# Reading a minibinder's interface with cytohesin-1

Target, cytohesin-1 isoform X2: MVLTTAAEDVPSDLTVEERQELENIRRRKQELLADIQRLKDEIAEVANEIENLGSTEERKNMQRNKQVAMGRKKFNMDPKKGIQFLIENDLLKNTCEDIAQFLYKGEGLNKTAIGDYLGERDEFNIQVLHAFVELHEFTDLNLVQALRLEGPLIPCPRIRSQ

Starting binder: EDEDEEEEDEEFEELLESIMKKLLKRAKRIYEEAESPEDQAAAILFFLKASFLIYILLEVMKKRRRRRRRRR

Backbone model:
């Protein structure tokens, strides 16, 4: 089977059968080219959908980072309002352990504001203080076991030193 | 009564002071006993963690003391 690119090369001395065969080959060639074009269009559409998914995920992450940064600023001005903002925006769970983790990481938080929050007499804040102290792992668990405030005192994970 | 709250705060502050003193004493011992470079690095990390916690506990105590003074 020979694929030709130009119809002007058709010999004039072809039999009726030869001419029909040549036209069948041309028809199949056109069908294949149309199929190739359809596949190209489908590939381009899928590629666009994949690119849009990546861009959407990046926008969500940037929005979340901006909200976290705002929550940190609010915390430094008024610790209760900062914690409330983070909880209301689903950036922090309203549990003593998750709040203690947030304070323990301390990223962008003033130490005075942390102390103001943990120094409140409310029972929930006292529970946060206990969890906060537990997160400060010390290599000798026996030494600090007597330092419990009202429960487990010694966390195992390390503090980010720098 | 205000006397009960003051007693609770004094007991709380005594506990925090005890914690801070034990942390400092232990940090000093670990540092003095460190012989290898790995042990020296661990001692520095312990000291940094202890220092951070001590600083936060001091801020907690300052907050409790400010509230008592304002109740006048």
């Amino acid at each position: 089977m020979v694929l030709t690119t130009a119809a002007e090369d058709v010999p004039s001395d072809l039999t009726v059968e030869e001419r029909q065969e040549l036209e069948n080959i041309r028809r199949r060639k056109q069908e294949l080219l149309a199929d190739i074009q359809r596949l190209k269009d489908e590939i381009a559409e899928v590629a666009n959908e994949i690119e849009n998914l990546g861009s959407t995920e990046e926008r969500k992450n940037m929005q979340r980072n901006k909200q976290v940064a705002m929550g940190r600023k609010k915390f430094n001005m008024d610790p209760k309002k900062g914690i409330q903002f983070l909880i209301e925006n689903d950036l922090l769970k309203n549990t003593c352990e998750d709040i203690a983790q947030f304070l323990y990481k301390g990223e962008g938080l003033n130490k005075t504001a942390i102390g103001d929050y943990l120094g409140e007499r409310d029972e929930f804040n006292i529970q946060v203080l206990h969890a906060f102290v537990e997160l400060h792992e010390f290599t000798d668990l026996n030494l600090v076991q007597a330092l419990r405030l009202e429960g487990p005192l010694i966390p195992c994970p390390r503090i980010r030193s720098q | 009564e205000d006397e009960d709250e003051e007693e609770e705060d004094e007991e709380f502050e005594e506990l925090l002071e005890s914690i801070m003193k034990k942390l400092l004493k232990r940090a000093k011992r670990i540092y003095e006993e460190a012989e290898s470079p790995e042990d020296q690095a661990a001692a520095i990390l312990f000291f940094l963690k202890a220092s951070f916690l001590i600083y936060i506990l001091l801020e907690v105590m300052k907050k409790r003391r400010r509230r008592r003074r304002r109740r006048r």

The site combines a helical, largely hydrophobic surface around Ile114, Leu118 and Phe132 with loops carrying Glu120, Arg121, His136 and Phe138. The binder meets it with two helices. Below, residues numbered above 100 are the target's, and the rest are the binder's.

All structures and outcomes come from comparing computer predictions, not from measurement. Each candidate is judged against its parent, the best design so far.

## 1. R64Y and R67M

Q: Would you expect R64Y with R67M to destabilise the complex?

A: Yes, it is likely much less stable. On helix 2, the parent's Arg64 hydrogen-bonds to the Gly119 backbone, and Arg67 forms a salt bridge with Glu120. Both positive charges disappear, and the model cannot place the candidate reliably. The starting design stays.

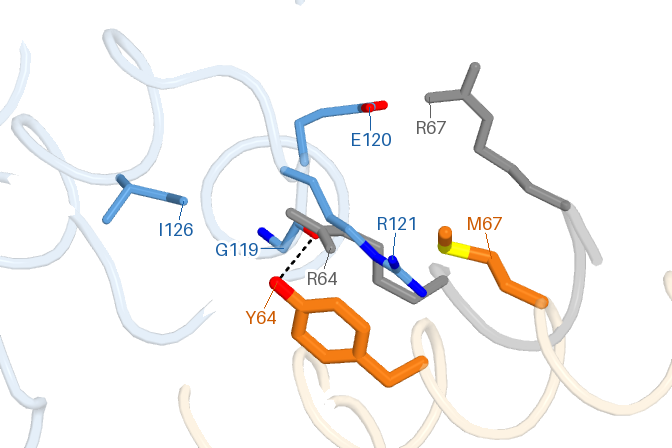
R64Y and R67M near Gly119, Glu120 and Arg121, with old side chains gray, new ones orange and target residues blue. Here and below, any dashes link polar atoms that lie close in one sampled model; only those that persist from model to model count as bonds in the text.

## 2. F46T and L53H

Q: Is complex formation favoured or disfavoured by F46T with L53H?

A: Strongly disfavoured, the model predicts. On helix 2, Phe46 rests against Phe138, while Leu53 touches Phe132, His136 and Phe138. Polar replacements probably suit this aromatic patch poorly, though no dependable pose emerges to show it.

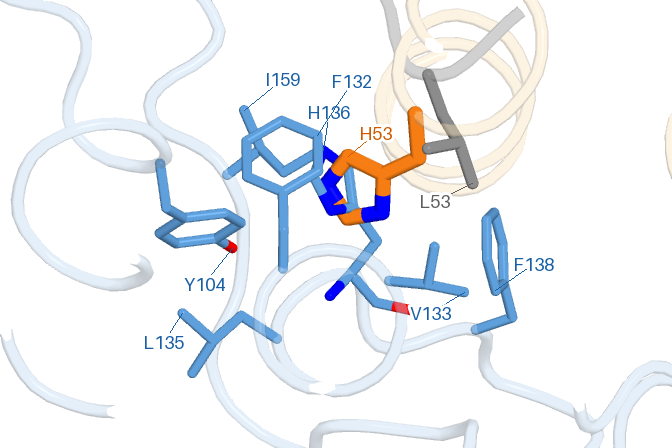
L53H overlaid on the parent's pose, near Phe132, His136 and Phe138.

## 3. L23M and I56E

Q: How would L23M with I56E change the interaction?

A: It would likely weaken it greatly, leaving the pose uncertain. Leu23 on helix 1 contacts Phe138, and Ile56 on helix 2 lies against Lys111, Ile114 and Phe132. Burying a carboxylate there is plausibly costly, but the methionine may contribute too.

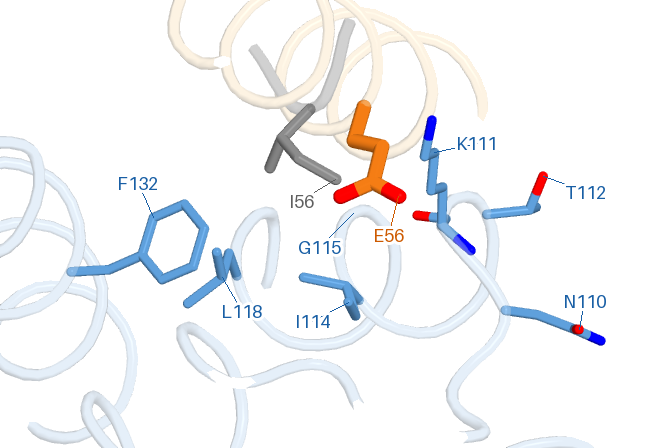
I56E overlaid on the parent's pose, near Lys111, Ile114 and Phe132.

## 4. D4E, L45K and K49E

Q: Is the candidate with D4E, L45K and K49E worse at binding than the parent?

A: No, it is predicted to be better. On helix 2, Lys49 only grazes His136 and Phe138, whereas Glu49 settles against both and against Tyr104, to which it hydrogen-bonds. Positions 4 and 45 make no lasting contact, and Ile19 loses Leu147. Glutamate is the likeliest contributor, though it is not tested alone. All three changes carry forward.

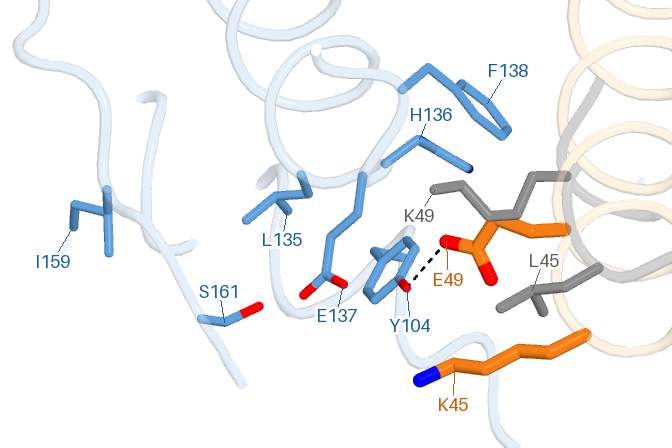
K49E and L45K, with Tyr104, His136 and Phe138.

## 5. E49Y and F52K

Q: Would you expect E49Y with F52K to destabilise the complex?

A: Yes, probably severely, and no reliable pose is found. The candidate gives up Glu49's carboxylate beside Tyr104, along with the Phe52 ring that covers Lys111 and Phe132. A lysine at 52 may also repel Lys111.

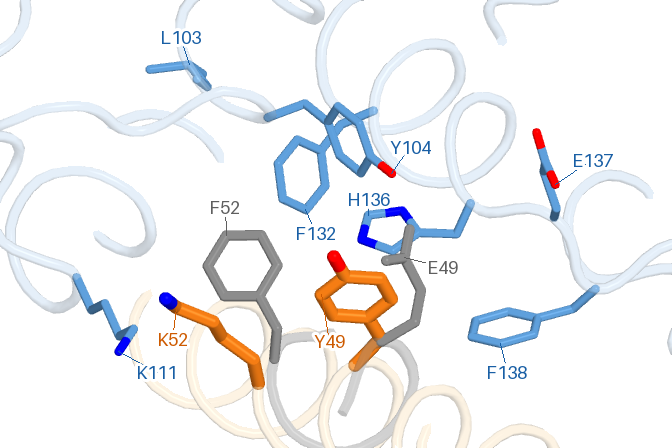
E49Y and F52K overlaid on the parent's pose, near Tyr104, Lys111 and Phe132.

## 6. E5D, Y55G and R64T

Q: Do E5D, Y55G and R64T together favour or disfavour complex formation?

A: They are predicted to disfavour it heavily. In the parent, Glu5 on helix 1 pairs with Arg121, Tyr55 on helix 2 leans on Lys111, and Arg64 bonds to Gly119. All three side chains shrink, and glycine tends to loosen helices. With the pose unresolved, no single cause stands out.

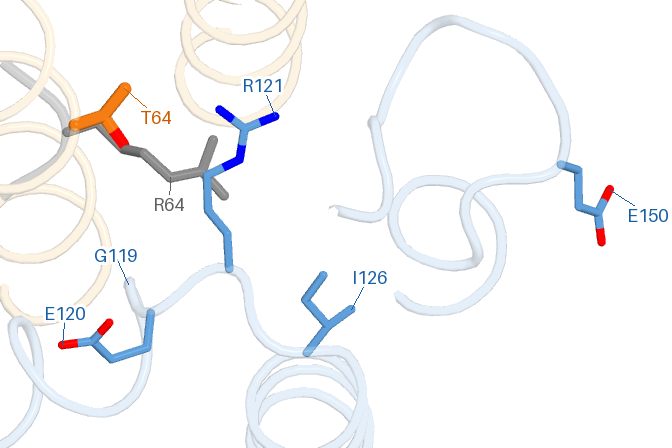
R64T near Gly119, Glu120 and Arg121.

## 7. E5W and A50N

Q: How would E5W with A50N change the interaction?

A: The model expects a far weaker one and settles on no clear pose. Tryptophan cannot replace Glu5's salt bridge with Arg121. On helix 2, little Ala50 fits against Phe138, where a larger, polar asparagine may be unwelcome.

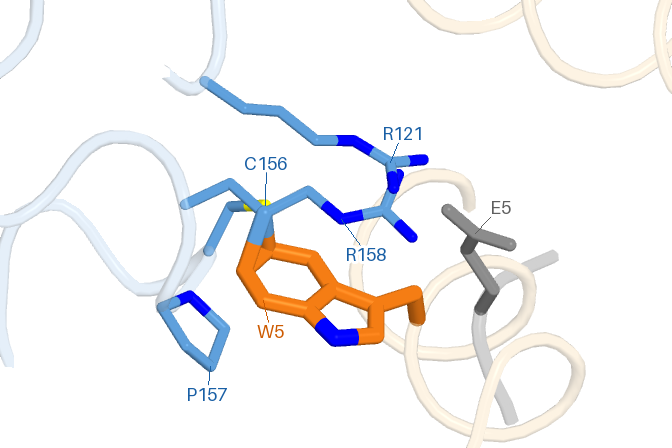
E5W near Arg121 and Pro157.

## 8. I56V and R67M

Q: Does the candidate with I56V and R67M bind worse than the parent?

A: No, the prediction is better. Val56 gives up Lys111 but keeps Ile114 and Phe132. In this parent, Arg67 sits beside the like-charged Arg121, and methionine keeps that contact, presumably without the repulsion. Ile19 also regains Leu147, and Phe52 reaches Tyr104. Both changes carry forward. Since R67M is tolerated here, suspicion in candidate 1 shifts toward R64Y, although the parents differ.

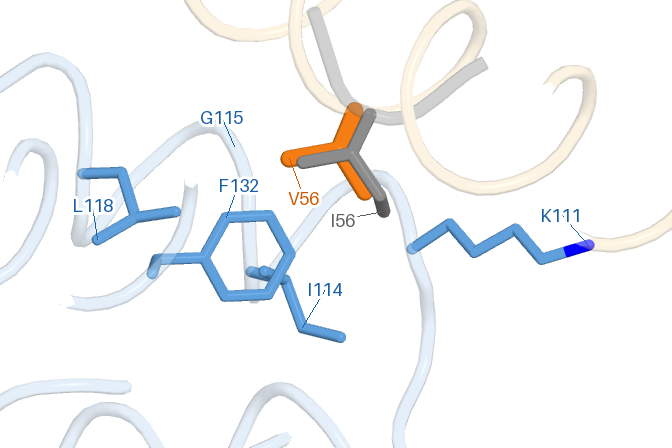
I56V near Lys111, Ile114 and Phe132.

## 9. F12L and L15V

Q: Would you expect F12L with L15V to destabilise the complex?

A: Yes, it is likely destabilised. On helix 1, Phe12 touches Leu129, while Leu12 merely brushes Leu147 and Leu149. Val15 keeps Leu15's contact with Leu147 and adds Ala146. Shrinking both neighbours at once may leave this hydrophobic edge underfilled.

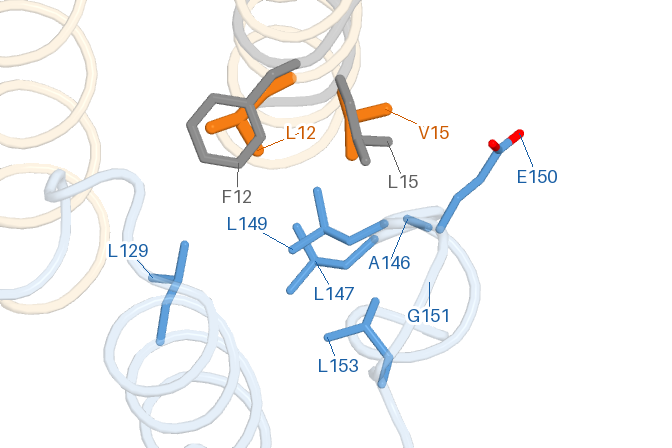
F12L and L15V near Leu129, Ala146, Leu147 and Leu149.

## 10. E49S and R64K

Q: Is complex formation favoured or disfavoured by E49S with R64K?

A: Sharply disfavoured in the prediction, with no trustworthy pose. Glu49 here hydrogen-bonds to Tyr104 and His136, probably beyond serine's reach. Lysine keeps Arg64's charge but may not reproduce its bond to Gly119. Either loss could be responsible.

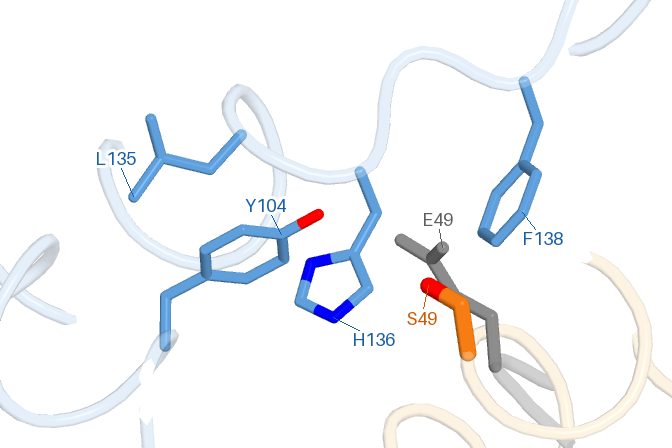
E49S near Tyr104, His136 and Phe138.

## 11. E11A and F47S

Q: How would E11A with F47S change the interaction?

A: It would likely strengthen it. Neither position 11 on helix 1 nor 47 on helix 2 touches the target consistently, before or after, so contacts do not explain the gain. Both changes join the parent.

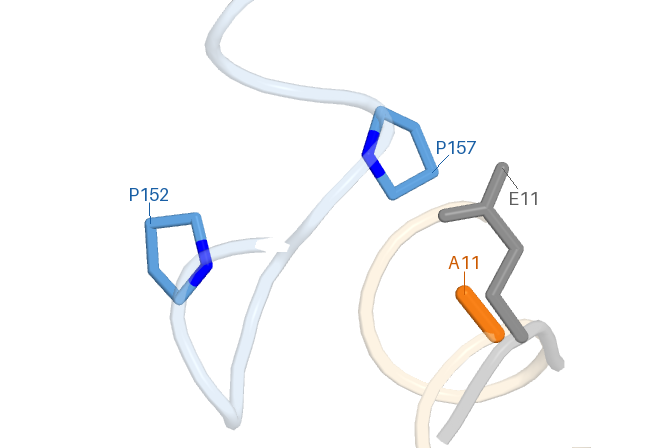
E11A, with the target's Pro152 and Pro157.

## 12. E4D and I19L

Q: Is the candidate with E4D and I19L a worse binder than the parent?

A: Yes, it is predicted to be worse. On helix 1, position 4 stays clear of the target, and Leu19 meets Leu143 and Leu147 just as Ile19 does. The contacts offer no explanation, and the parent stays.

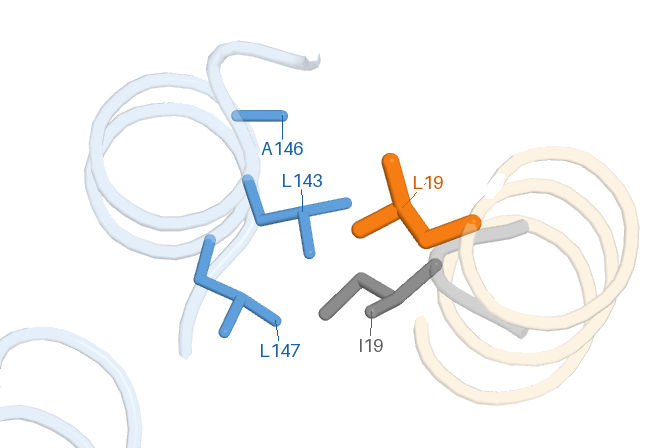
I19L near Leu143 and Leu147.

## 13. F12L and Y55F

Q: Would you expect F12L with Y55F to destabilise the complex?

A: No, it is likely stabilised. Phe55 rests on Lys111 as tyrosine does, so the hydroxyl seems dispensable. Leu12 only skims Leu129 and Leu153, and Glu49 stops leaning on His136, so the contacts leave the gain unexplained. Both changes carry forward, showing that F12L need not be harmful despite candidate 9.

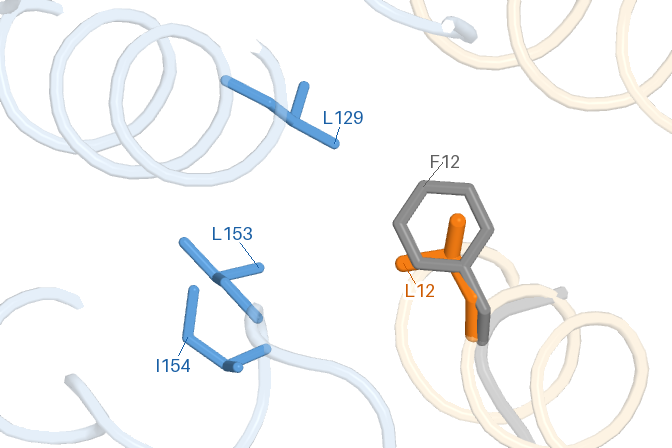
F12L near Leu129 and Leu153.

## 14. L23S, R29S and E49H

Q: Do L23S, R29S and E49H together favour or disfavour complex formation?

A: The model strongly disfavours it. His49 still hydrogen-bonds to Tyr104, but positions 23 and 49 both lose Phe138, while 29 remains out of contact. The binder shifts, breaking the Glu5–Arg121 salt bridge and parting Leu15 from Leu153. Bonding to Tyr104 apparently cannot hold the pose by itself.

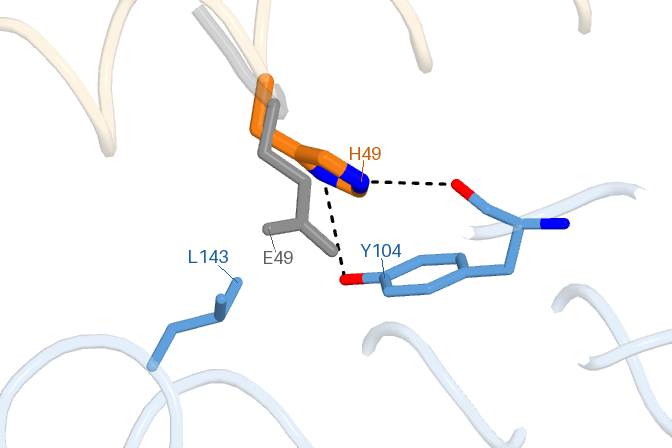
E49H near Tyr104 and Leu143, with the parent overlaid on the new pose.

## 15. L15V, S18R and A27I

Q: How would L15V, S18R and A27I change the interaction?

A: They likely would change it little. On helix 1, Val15 trades Pro152 and Leu153 for Leu147, Arg18 gains a salt bridge with Glu150, and position 27 stays clear. His136 gains Glu49 but loses Phe52. Gains and losses may cancel, and the parent is retained.

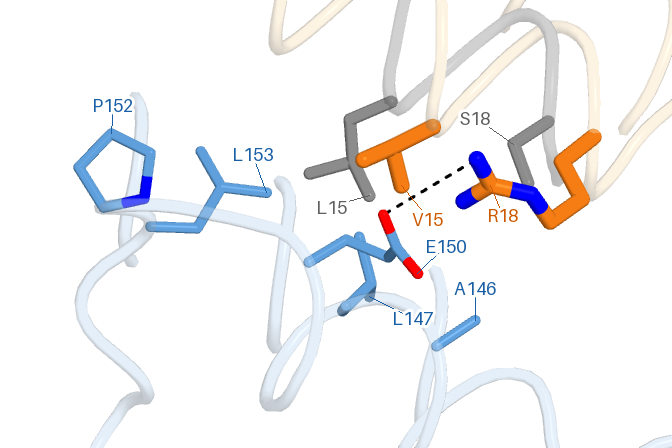
L15V and S18R near Leu147, Glu150, Pro152 and Leu153.

## 16. L15V and E59R

Q: Does the candidate with L15V and E59R bind worse than the parent?

A: No, they are predicted to be comparable. Val15 moves to Ala146, Leu147 and Glu150. On helix 2, Arg59 keeps Glu59's contact with Thr112, which Phe55 now also reaches, and adds Gly115 and a salt bridge with Asp116. But Arg66 loses Asp116, so the bridge seems merely to change hands. Neither change is kept.

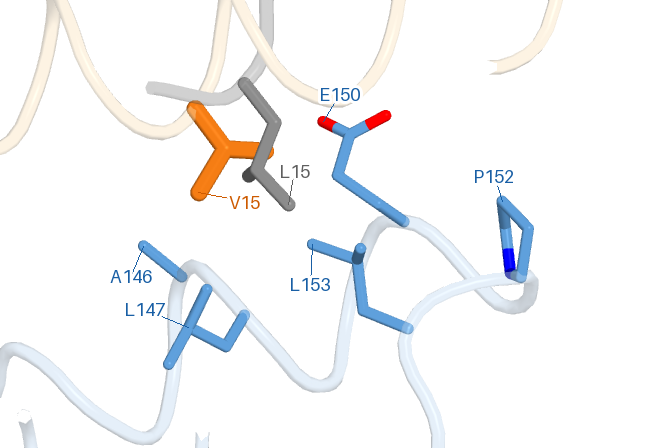
L15V near Ala146, Leu147, Glu150, Pro152 and Leu153.

## 17. E49W and R71M

Q: Would you expect E49W with R71M to destabilise the complex?

A: Yes, it is likely far less stable. Trp49 hydrogen-bonds to Tyr104 and reaches Leu143, but the binder moves, and positions 23, 46, 49 and 50 all leave Phe138. Position 71 makes no lasting contact either way, so the bulky tryptophan is the likelier cause. The parent stays.

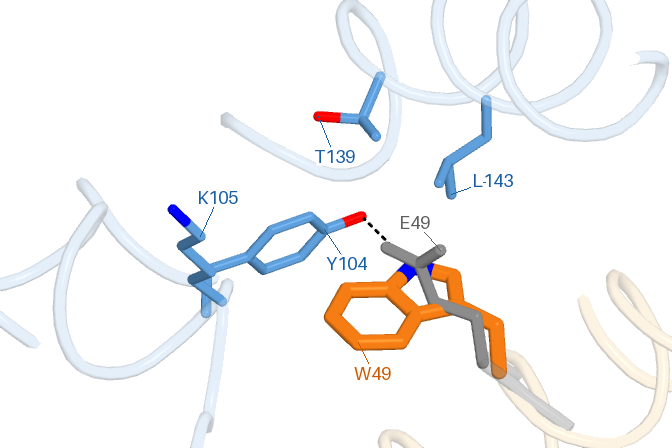
E49W near Tyr104 and Leu143, with the parent overlaid on the new pose.

## What the target wants

The best design is candidate 13, carrying D4E, E11A, F12L, L45K, F47S, K49E, Y55F, I56V and R67M. It is predicted to bind far better than the start, with a confidently modelled interface.

Final binder: EDEEEEEEDEALEELLESIMKKLLKRAKRIYEEAESPEDQAAAIKFSLEASFLIFVLLEVMKKRRRMRRRRR

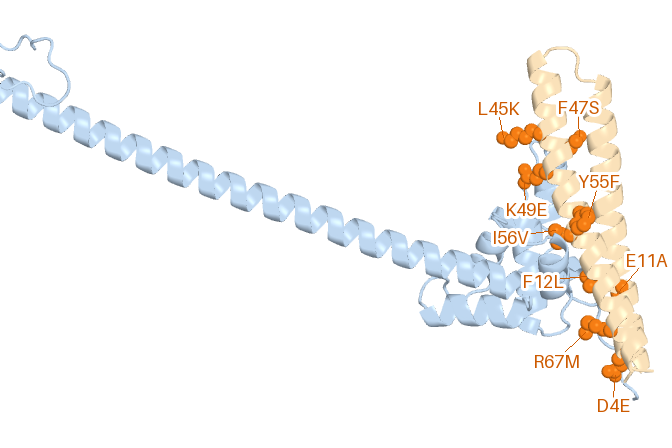
The final complex, with the target pale blue, the binder pale orange and changed side chains as orange spheres.

The predictions favour a hydrophobic centre. Leu23, Phe46, Ala50 and Leu53 gather around Phe138, while Phe52, Leu53 and Val56 cover Phe132. An aromatic ring at 55 lies on Lys111, and Val60 sits over Gly115, Leu118 and Gly119.

Around that centre, they favour glutamate at 49 for Tyr104, arginine at 64 for the Gly119 backbone, and uncharged methionine at 67 beside Arg121. Glu5 and Asp9 pair with Arg121, and Arg26, Lys63 and Arg66 pair with Asp140, Glu120 and Asp116, respectively.

They argue against polar or charged replacements in the centre, and against replacing Glu5, Glu49 or Arg64. Extra salt bridges at the rim bring no evident gain. Because every candidate combines changes, these preferences remain inferences.